# Shaping a minibinder interface for a MEDS domain

The target is a MEDS domain-containing protein from Planococcus.

Target sequence: MNKGMLQLFKERQGVRVLYAYDEIQKYIEHVAAYAKHGIEAGDHIVLIENPRLSPKIYSELESQLTKEQMECIHFVKSFDFYFSNGNYHPPAIQAYFEKMLQPFIEERATYRAWVHVEWASGDFPMHLIEDFEKVLDVSVKNYQFPLICAYDDKLLEDPIRDMLLKKHPYILGEDDIIASDLYTTAES

Starting minibinder: MKLSDILSEEKIKEIIFVMDNFPGFTASEIEEIRKNSNLIEQAKIALKHFSRFILTDEEIEKLEKVIK

The two are predicted to dock like this:
């Protein structure tokens, strides 16, 4: 995680960042850096992640953090997150997500989220991804926390990529964070 | 050998649940997973759809060995 991104998260709450990764090792490094920085800033970390990557991320963080710091990390299985309602239903996923945040809100704790956005099939409808991003935007506006939405770049066809660029004010690059030009120009 | 010899019953239930309730799967693929009688074809379907989302690295390795 670069210095520009760390500064952004220190100065702003309610920041939504798109991350289209192309290498698993770099993905692990970025999510680990995000979690470590958040914990060092006093935040709890909510990680929605699949069972292939979650052990690798845990191992990476465990090498850098104390046992007490690791307790600030809250892994959520992707299956539980996306299918909590028995189908892919963005408003139900939103309700599940916000329910997970309630303990932090009640304790007046600060937190950040990293959501690995995934789907099972190659023909997954784009409008469901779009609806999911809309409900996450509502949650971030309502509760004002940093959120990274991570996608596998290899699975982003041009229409999906264009839609995501219009939905996120910031993009995480390899070495920097940039504003998405499409976020403010999609209305013209 | 059956798919239940490679994946836990719980994992198989998760896969079937997703295929039943989530878009993007053909009727033929759903039927094939349920039959539990053509392991190679079941392994191909599981790997095609779930390698990034539901399956662990260990499960992927086991399934890949089946289809060699």
């Amino acid at each position: 995680m670069n210095k520009g991104m760390l500064q952004l998260f220190k100065e702003r709450q309610g920041v939504r960042v798109l991350y289209a990764y192309d290498e698993i090792q770099k993905y692990i490094e970025h999510v680990a850096a995000y979690a470590k920085h958040g914990i060092e800033a006093g935040d709890h970390i909510v990680l929605i992640e699949n069972p292939r990557l979650s052990p690798k991320i845990y191992s990476e963080l465990e090498s850098q953090l104390t046992k007490e710091q690791m307790e600030c990390i809250h892994f959520v299985k992707s299956f539980d997150f996306y299918f909590s309602n028995g189908n892919y239903h963005p408003p139900a996923i939103q309700a599940y997500f916000e329910k997970m945040l309630q303990p932090f809100i009640e304790e007046r704790a600060t937190y950040r989220a990293w959501v690995h956005v995934e789907w099972a099939s190659g023909d997954f409808p784009m409008h469901l991804i779009e609806d999911f991003e809309k409900v996450l935007d509502v949650s971030v506006k309502n509760y004002q926390f940093p959120l990274i939405c991570a996608y596998d770049d290899k699975l982003l066809e041009d229409p999906i990529r264009d839609m995501l660029l219009k939905k996120h004010p910031y993009i995480l690059g390899e070495d920097d964070i940039i504003a998405s030009d499409l976020y403010t120009t999609a209305e013209s | 050998m059956k798919l239940s010899d490679i994946l836990s019953e719980e994992k198989i239930k998760e896969i079937i649940f997703v295929m039943d309730n989530f878009p993007g799967f053909t009727a033929s693929e759903i039927e094939e997973i349920r039959k539990n009688s053509n392991l190679i074809e079941q392994a191909k379907i599981a790997l095609k759809h779930f390698s990034r989302f539901i399956l662990t690295d260990e499960e992927i390795e086991k399934l890949e060995k089946v289809i060699k």

All structures and binding effects here are computed rather than measured, and they may be mistaken.

## Helix 1, the following loop and helix 3

The first candidate makes the binder mutations E14→F/P23→I/F25→Y/S51→D, spread over helix 1, the loop after it and helix 3. The starting design has no reliable placement on the target, so what its residues touch is unknown. The candidate underperforms in silico. It finds no clear binding mode either, and the start remains the current lead.

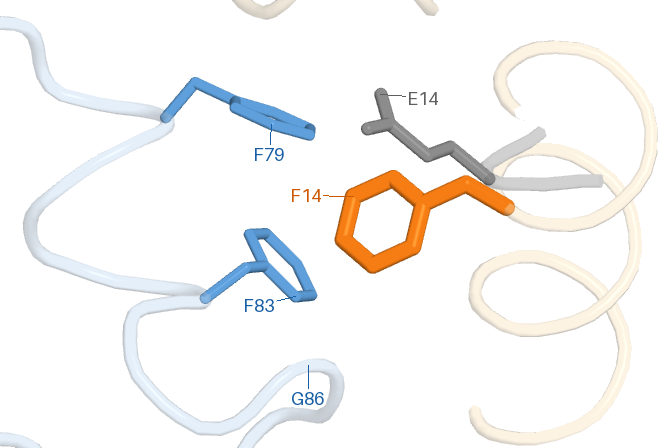
E14→F near target F79, F83 and G86, with the old binder overlaid on the new pose, the old side chain gray, the new one orange and target residues blue. The close-ups each come from a single predicted structure, whose polar contacts are dashed; only those that persist from model to model count as bonds in the text.

Next, E14→L/F22→W/F53→K/I54→F removes a charge from helix 1, enlarges a loop aromatic and alters neighboring hydrophobic residues in helix 3. This set is predicted to diminish binding. The pose stays uncertain, so contacts cannot explain the loss.

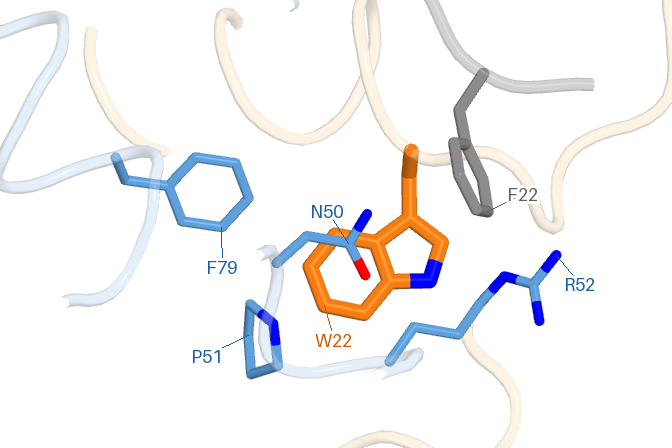
F22→W near target N50, P51, R52 and F79, with the old binder overlaid on the new pose.

## Helix 3 and helix 4

H49→F/I54→P puts a phenyl ring and a proline into helix 3. The candidate is predicted to bind more weakly than the start, again without a settled pose. Proline cannot donate a backbone hydrogen bond and may disturb the helix end, though either mutation could be responsible.

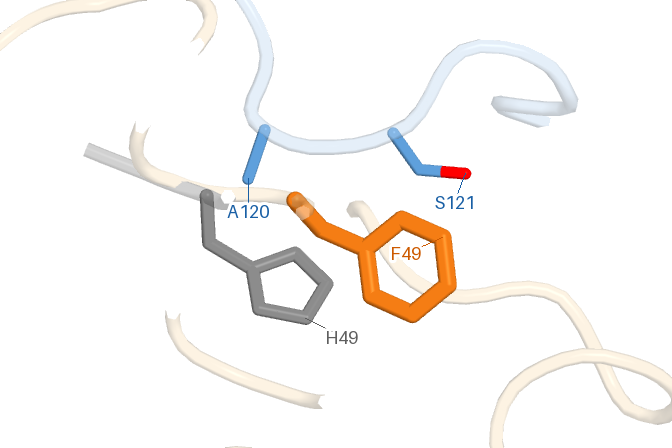
H49→F with target A120 and S121.

H49→Q/R52→H/F53→D/L55→D makes the end of helix 3 and the next loop more acidic. It underperforms in silico, and its placement is unresolved. Trading hydrophobic side chains for aspartates may remove surface useful for folding or binding.

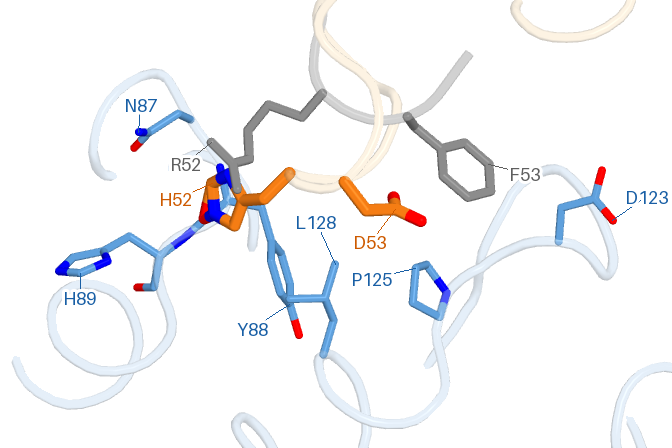
R52→H/F53→D near target N87, Y88, H89, D123, P125 and L128, with the old binder overlaid on the new pose.

S51→Q/R52→L lengthens a polar side chain and removes a positive charge in helix 3. Predicted binding is essentially unchanged. No dependable pose emerges, and the start is kept.

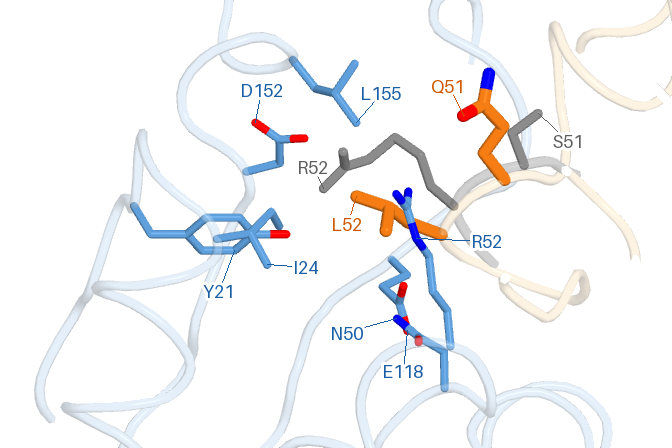
S51→Q/R52→L with target residues including N50, R52, E118 and L155.

F53→T, on its own, replaces a large ring in helix 3 with a small polar side chain. The mutation is predicted to diminish binding. There are no trustworthy contacts to inspect, but the result suggests that position 53 benefits from a larger nonpolar group, consistent with the earlier candidates carrying lysine or aspartate there.

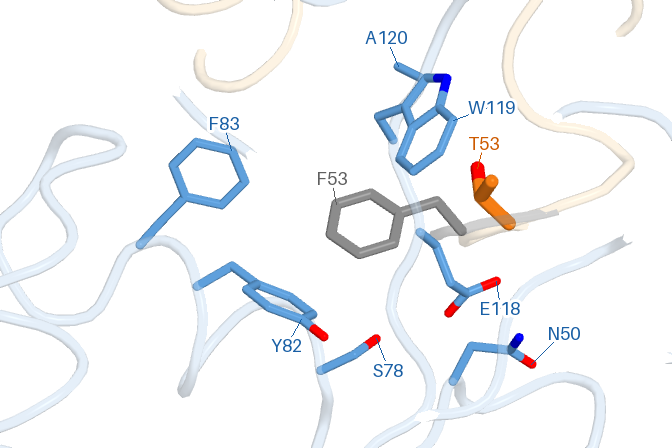
F53→T with target residues including S78, Y82, F83 and W119.

In helix 4, I60→F exchanges a branched side chain for an aromatic one. This candidate is predicted to bind more weakly. With the binder's position still in doubt, the cause is unclear.

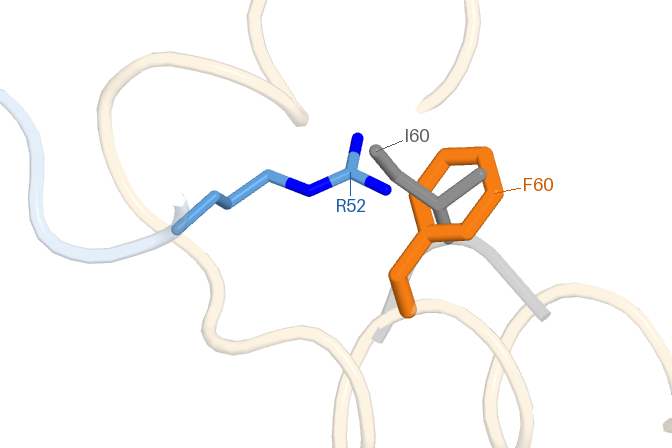
I60→F with target R52.

## Helix 1 and the binder's loops

E14→K/F25→I/I54→T/L55→E reverses a charge in helix 1, removes a loop aromatic and makes positions 54 and 55 polar. It underperforms the start in silico. No convincing pose is available to separate the effects of these mutations.

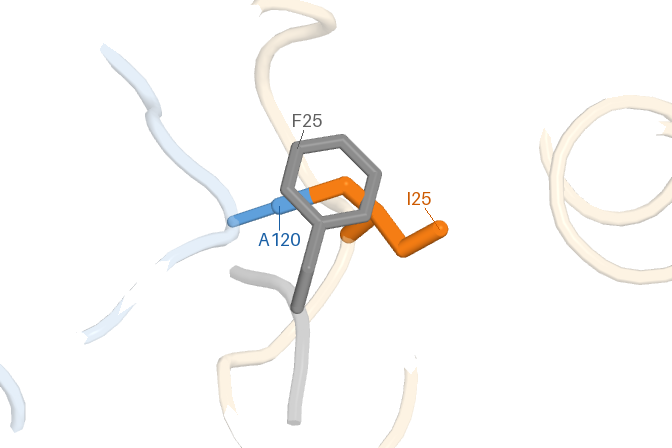
F25→I near target A120, with the old binder overlaid on the new pose.

E14→Q/N21→T makes conservative changes to helix 1, at residues with no assignable contacts in the start. The pair is predicted to boost binding and becomes the current lead. The binder now adopts a defined pose, with Q14 against target F79 and T21 against target N87. Glutamine keeps the reach of glutamate without its charge, which may be easier to accommodate beside an aromatic ring, while threonine offers a methyl group for packing. Neither is tested alone, so the credit belongs to the pair.

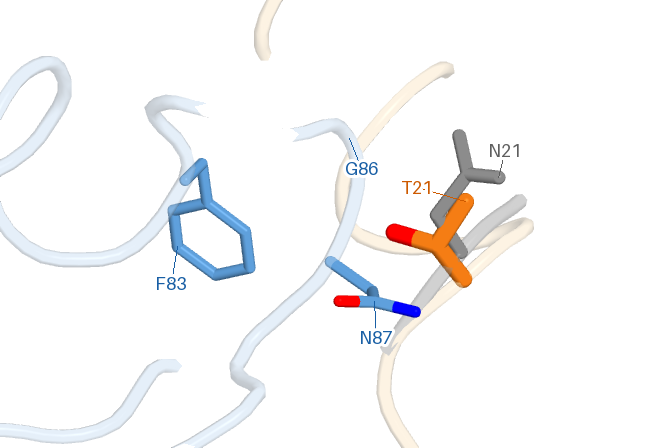
N21→T with target F83, G86 and N87.

Built on that design, the next candidate is F22→M/N36→E/F53→M/K68→Q. Binder F22 lies against target F83, Y88, W119, S121, P125 and L128, while binder F53 meets target S78, Y82, F83, E118, W119 and A120. Binder N36 and K68 make no lasting contact. The candidate outperforms the current lead in silico, and all its mutations are carried forward.

Binder M22 now touches target F83, Y88 and F124, and binder M53 keeps target S78, Y82, F83 and W119. Positions 36 and 68 stay out of steady contact. Binder P23 shifts from target L128 to P125, binder F25 leaves target A120, and binder R52 loses a hydrogen bond to the backbone of target S121. Flexible methionines may fit this aromatic surface more comfortably than rigid rings, although their effect is not isolated.

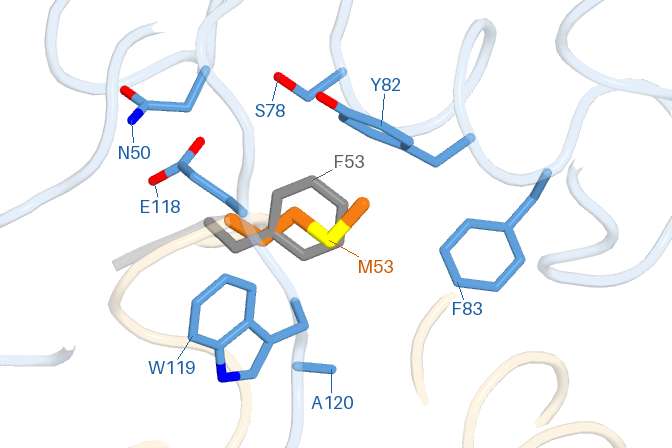
F53→M with target residues including S78, Y82, F83 and W119.

## The surface around target F79

Q14→M/L55→M changes the glutamine resting on target F79 and a loop leucine that only grazes target P51 and R52. The result is predicted to bind more weakly. Binder M14 reaches target F83 and G86 as well as F79, and M55 remains peripheral. Elsewhere, binder F17, M53 and T56 lose their respective contacts with target F83, S78 and P51. The extra reach at position 14 may come at the expense of the overall fit.

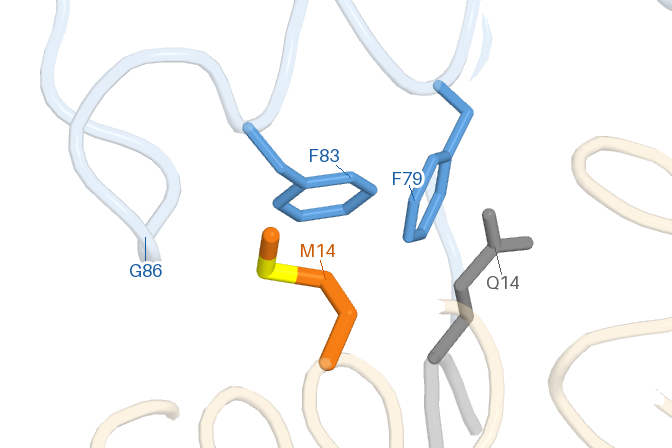
Q14→M with target F79, F83 and G86.

Q14→L alters only that same neighbor of target F79. It underperforms in silico by a wide margin, and the binder can no longer be placed reliably. Leucine branches closer to the backbone and lacks the amide, so either shape or polarity could matter. Alongside the other variants at position 14, this suggests a preference for a neutral, polar side chain, even next to a phenylalanine.

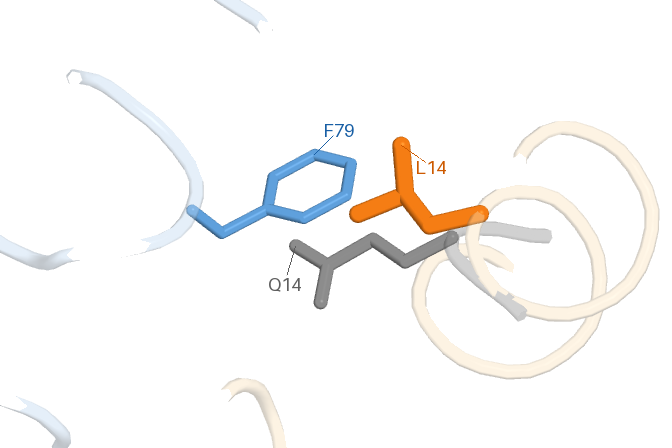
Q14→L with target F79.

One helical turn along, F17→I replaces a ring that contacts target F79, F83 and G86. The candidate is predicted to bind far more tightly and takes over as the current lead. Binder I17 touches only target F79. Binder T21 regains its contact with target N87, while binder I54 loses contact with target F79. This single mutation owns the gain, though its reduced contacts do not explain it directly. Perhaps the smaller side chain relieves crowding and lets helix 1 sit better.

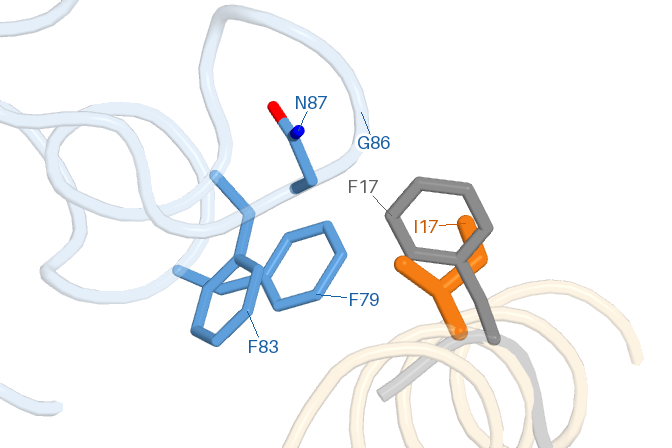
F17→I with target F79, F83, G86 and N87.

I17→M/T21→Y/M22→I/D57→W spans the interface. Beforehand, binder I17 meets target F79, T21 meets target N87, and M22 meets target F83, Y88 and F124. Binder D57, in helix 4, rests against target R52 and forms a salt bridge with target K56. The combination is predicted to diminish binding sharply.

Binder M17 adds target G86, Y21 stays on target N87, and I54 returns to target F79. However, binder I22 loses target Y88, and W57 gives up the salt bridge and merely brushes target R52. Losing the charge pair and the reach of M22 are plausible costs, as is renewed crowding along helix 1, but they cannot be told apart here.

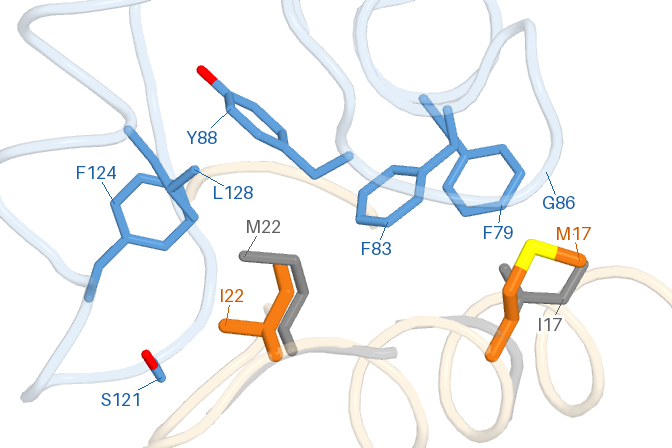
I17→M/M22→I with target residues including F79, F83, G86, Y88 and F124.

## The surface around target W119 and N50

M53→Y/T56→L changes the methionine that, in the current lead, sits among target S78, Y82, F83, E118 and W119, along with the threonine touching target P51. This candidate is predicted to bind much more weakly. Binder Y53 contacts target E118, W119 and A120 but no longer S78, Y82 or F83, while L56 stays on target P51. Binder D57 gains a salt bridge with target R52, and binder R52 loses its backbone hydrogen bond to target N50. The rigid, hydroxyl-bearing ring may not fit where methionine does, though L56 could share the blame.

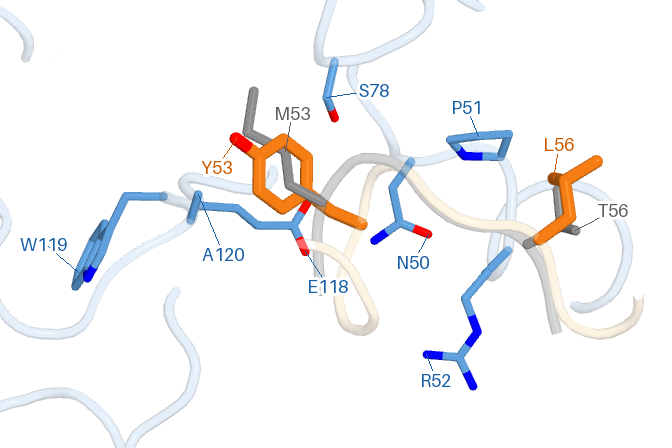
M53→Y/T56→L with target N50, P51, R52, S78, E118, W119 and A120.

R52→I replaces the binder arginine that lies against target L155 and makes backbone hydrogen bonds to target N50 and R52. The candidate performs about equally in silico, so the current lead stays. Binder I52 only skims target E118, W119 and L155. Meanwhile, binder V18 gains target A120, I54 gains target F79, and M22 trades target F124 for L128. The new packing may offset what is lost. Together with the neutral S51→Q/R52→L result, this suggests that the arginine side chain is not essential.

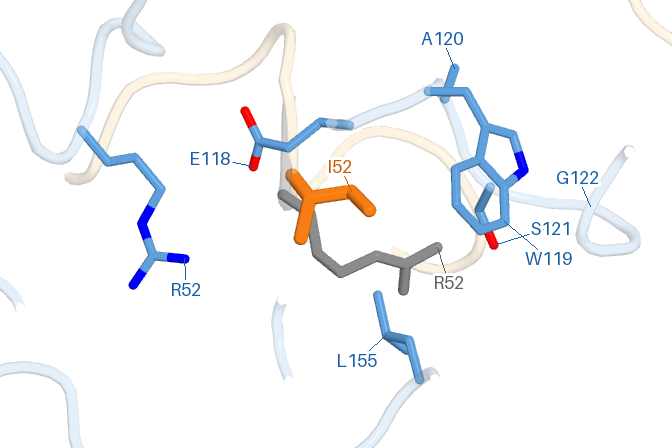
Binder R52→I with target residues including R52, E118, W119 and L155.

## The whole interface

The best design overall is the candidate that introduces F17→I. It carries E14→Q/F17→I/N21→T/F22→M/N36→E/F53→M/K68→Q, has a confidently modelled interface and is predicted to bind far more tightly than the start.

Final sequence: MKLSDILSEEKIKQIIIVMDTMPGFTASEIEEIRKESNLIEQAKIALKHFSRMILTDEEIEKLEKVIQ

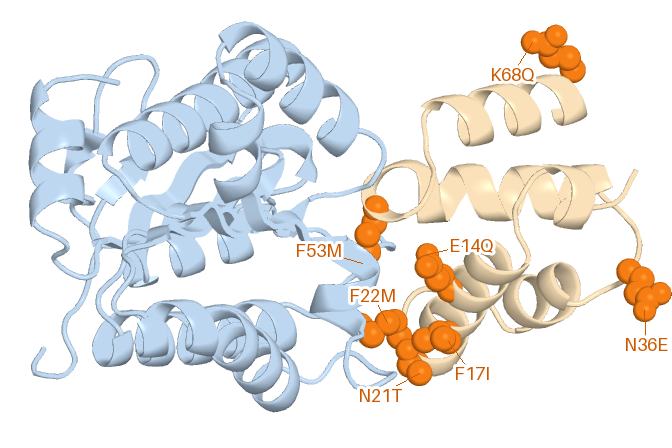
The final complex, with the target pale blue, the binder pale orange and side chains that differ from the start as orange spheres.

The predictions favor covering this target's aromatic surface with moderately sized, mostly nonaromatic side chains. On helix 1, that means neutral, polar Q14 and compact I17 against target F79, V18 against target F79 and F83, and small T21 beside target N87. Flexible methionines appear to suit binder position 22, by target F83, Y88 and F124, and position 53, by target Y82, F83 and W119.

Around that center, binder P23, F50 and T56 meet target P125, A120 and P51, respectively. Binder positions 51 and 52 supply backbone hydrogen bonds to the target loop spanning N50 to R52, with some freedom in the side chain at binder position 52. Acidic D57 complements target K56.

The clearest things to avoid, each seen in isolation, are leucine at 14, phenylalanine at 17 and, in the starting background, threonine at 53. Combined mutations also argue, less firmly, against a charge or tyrosine at 53 and against replacing D57 with tryptophan. On this surface, the predictions favor side chains that fit together over those that simply touch more of the target.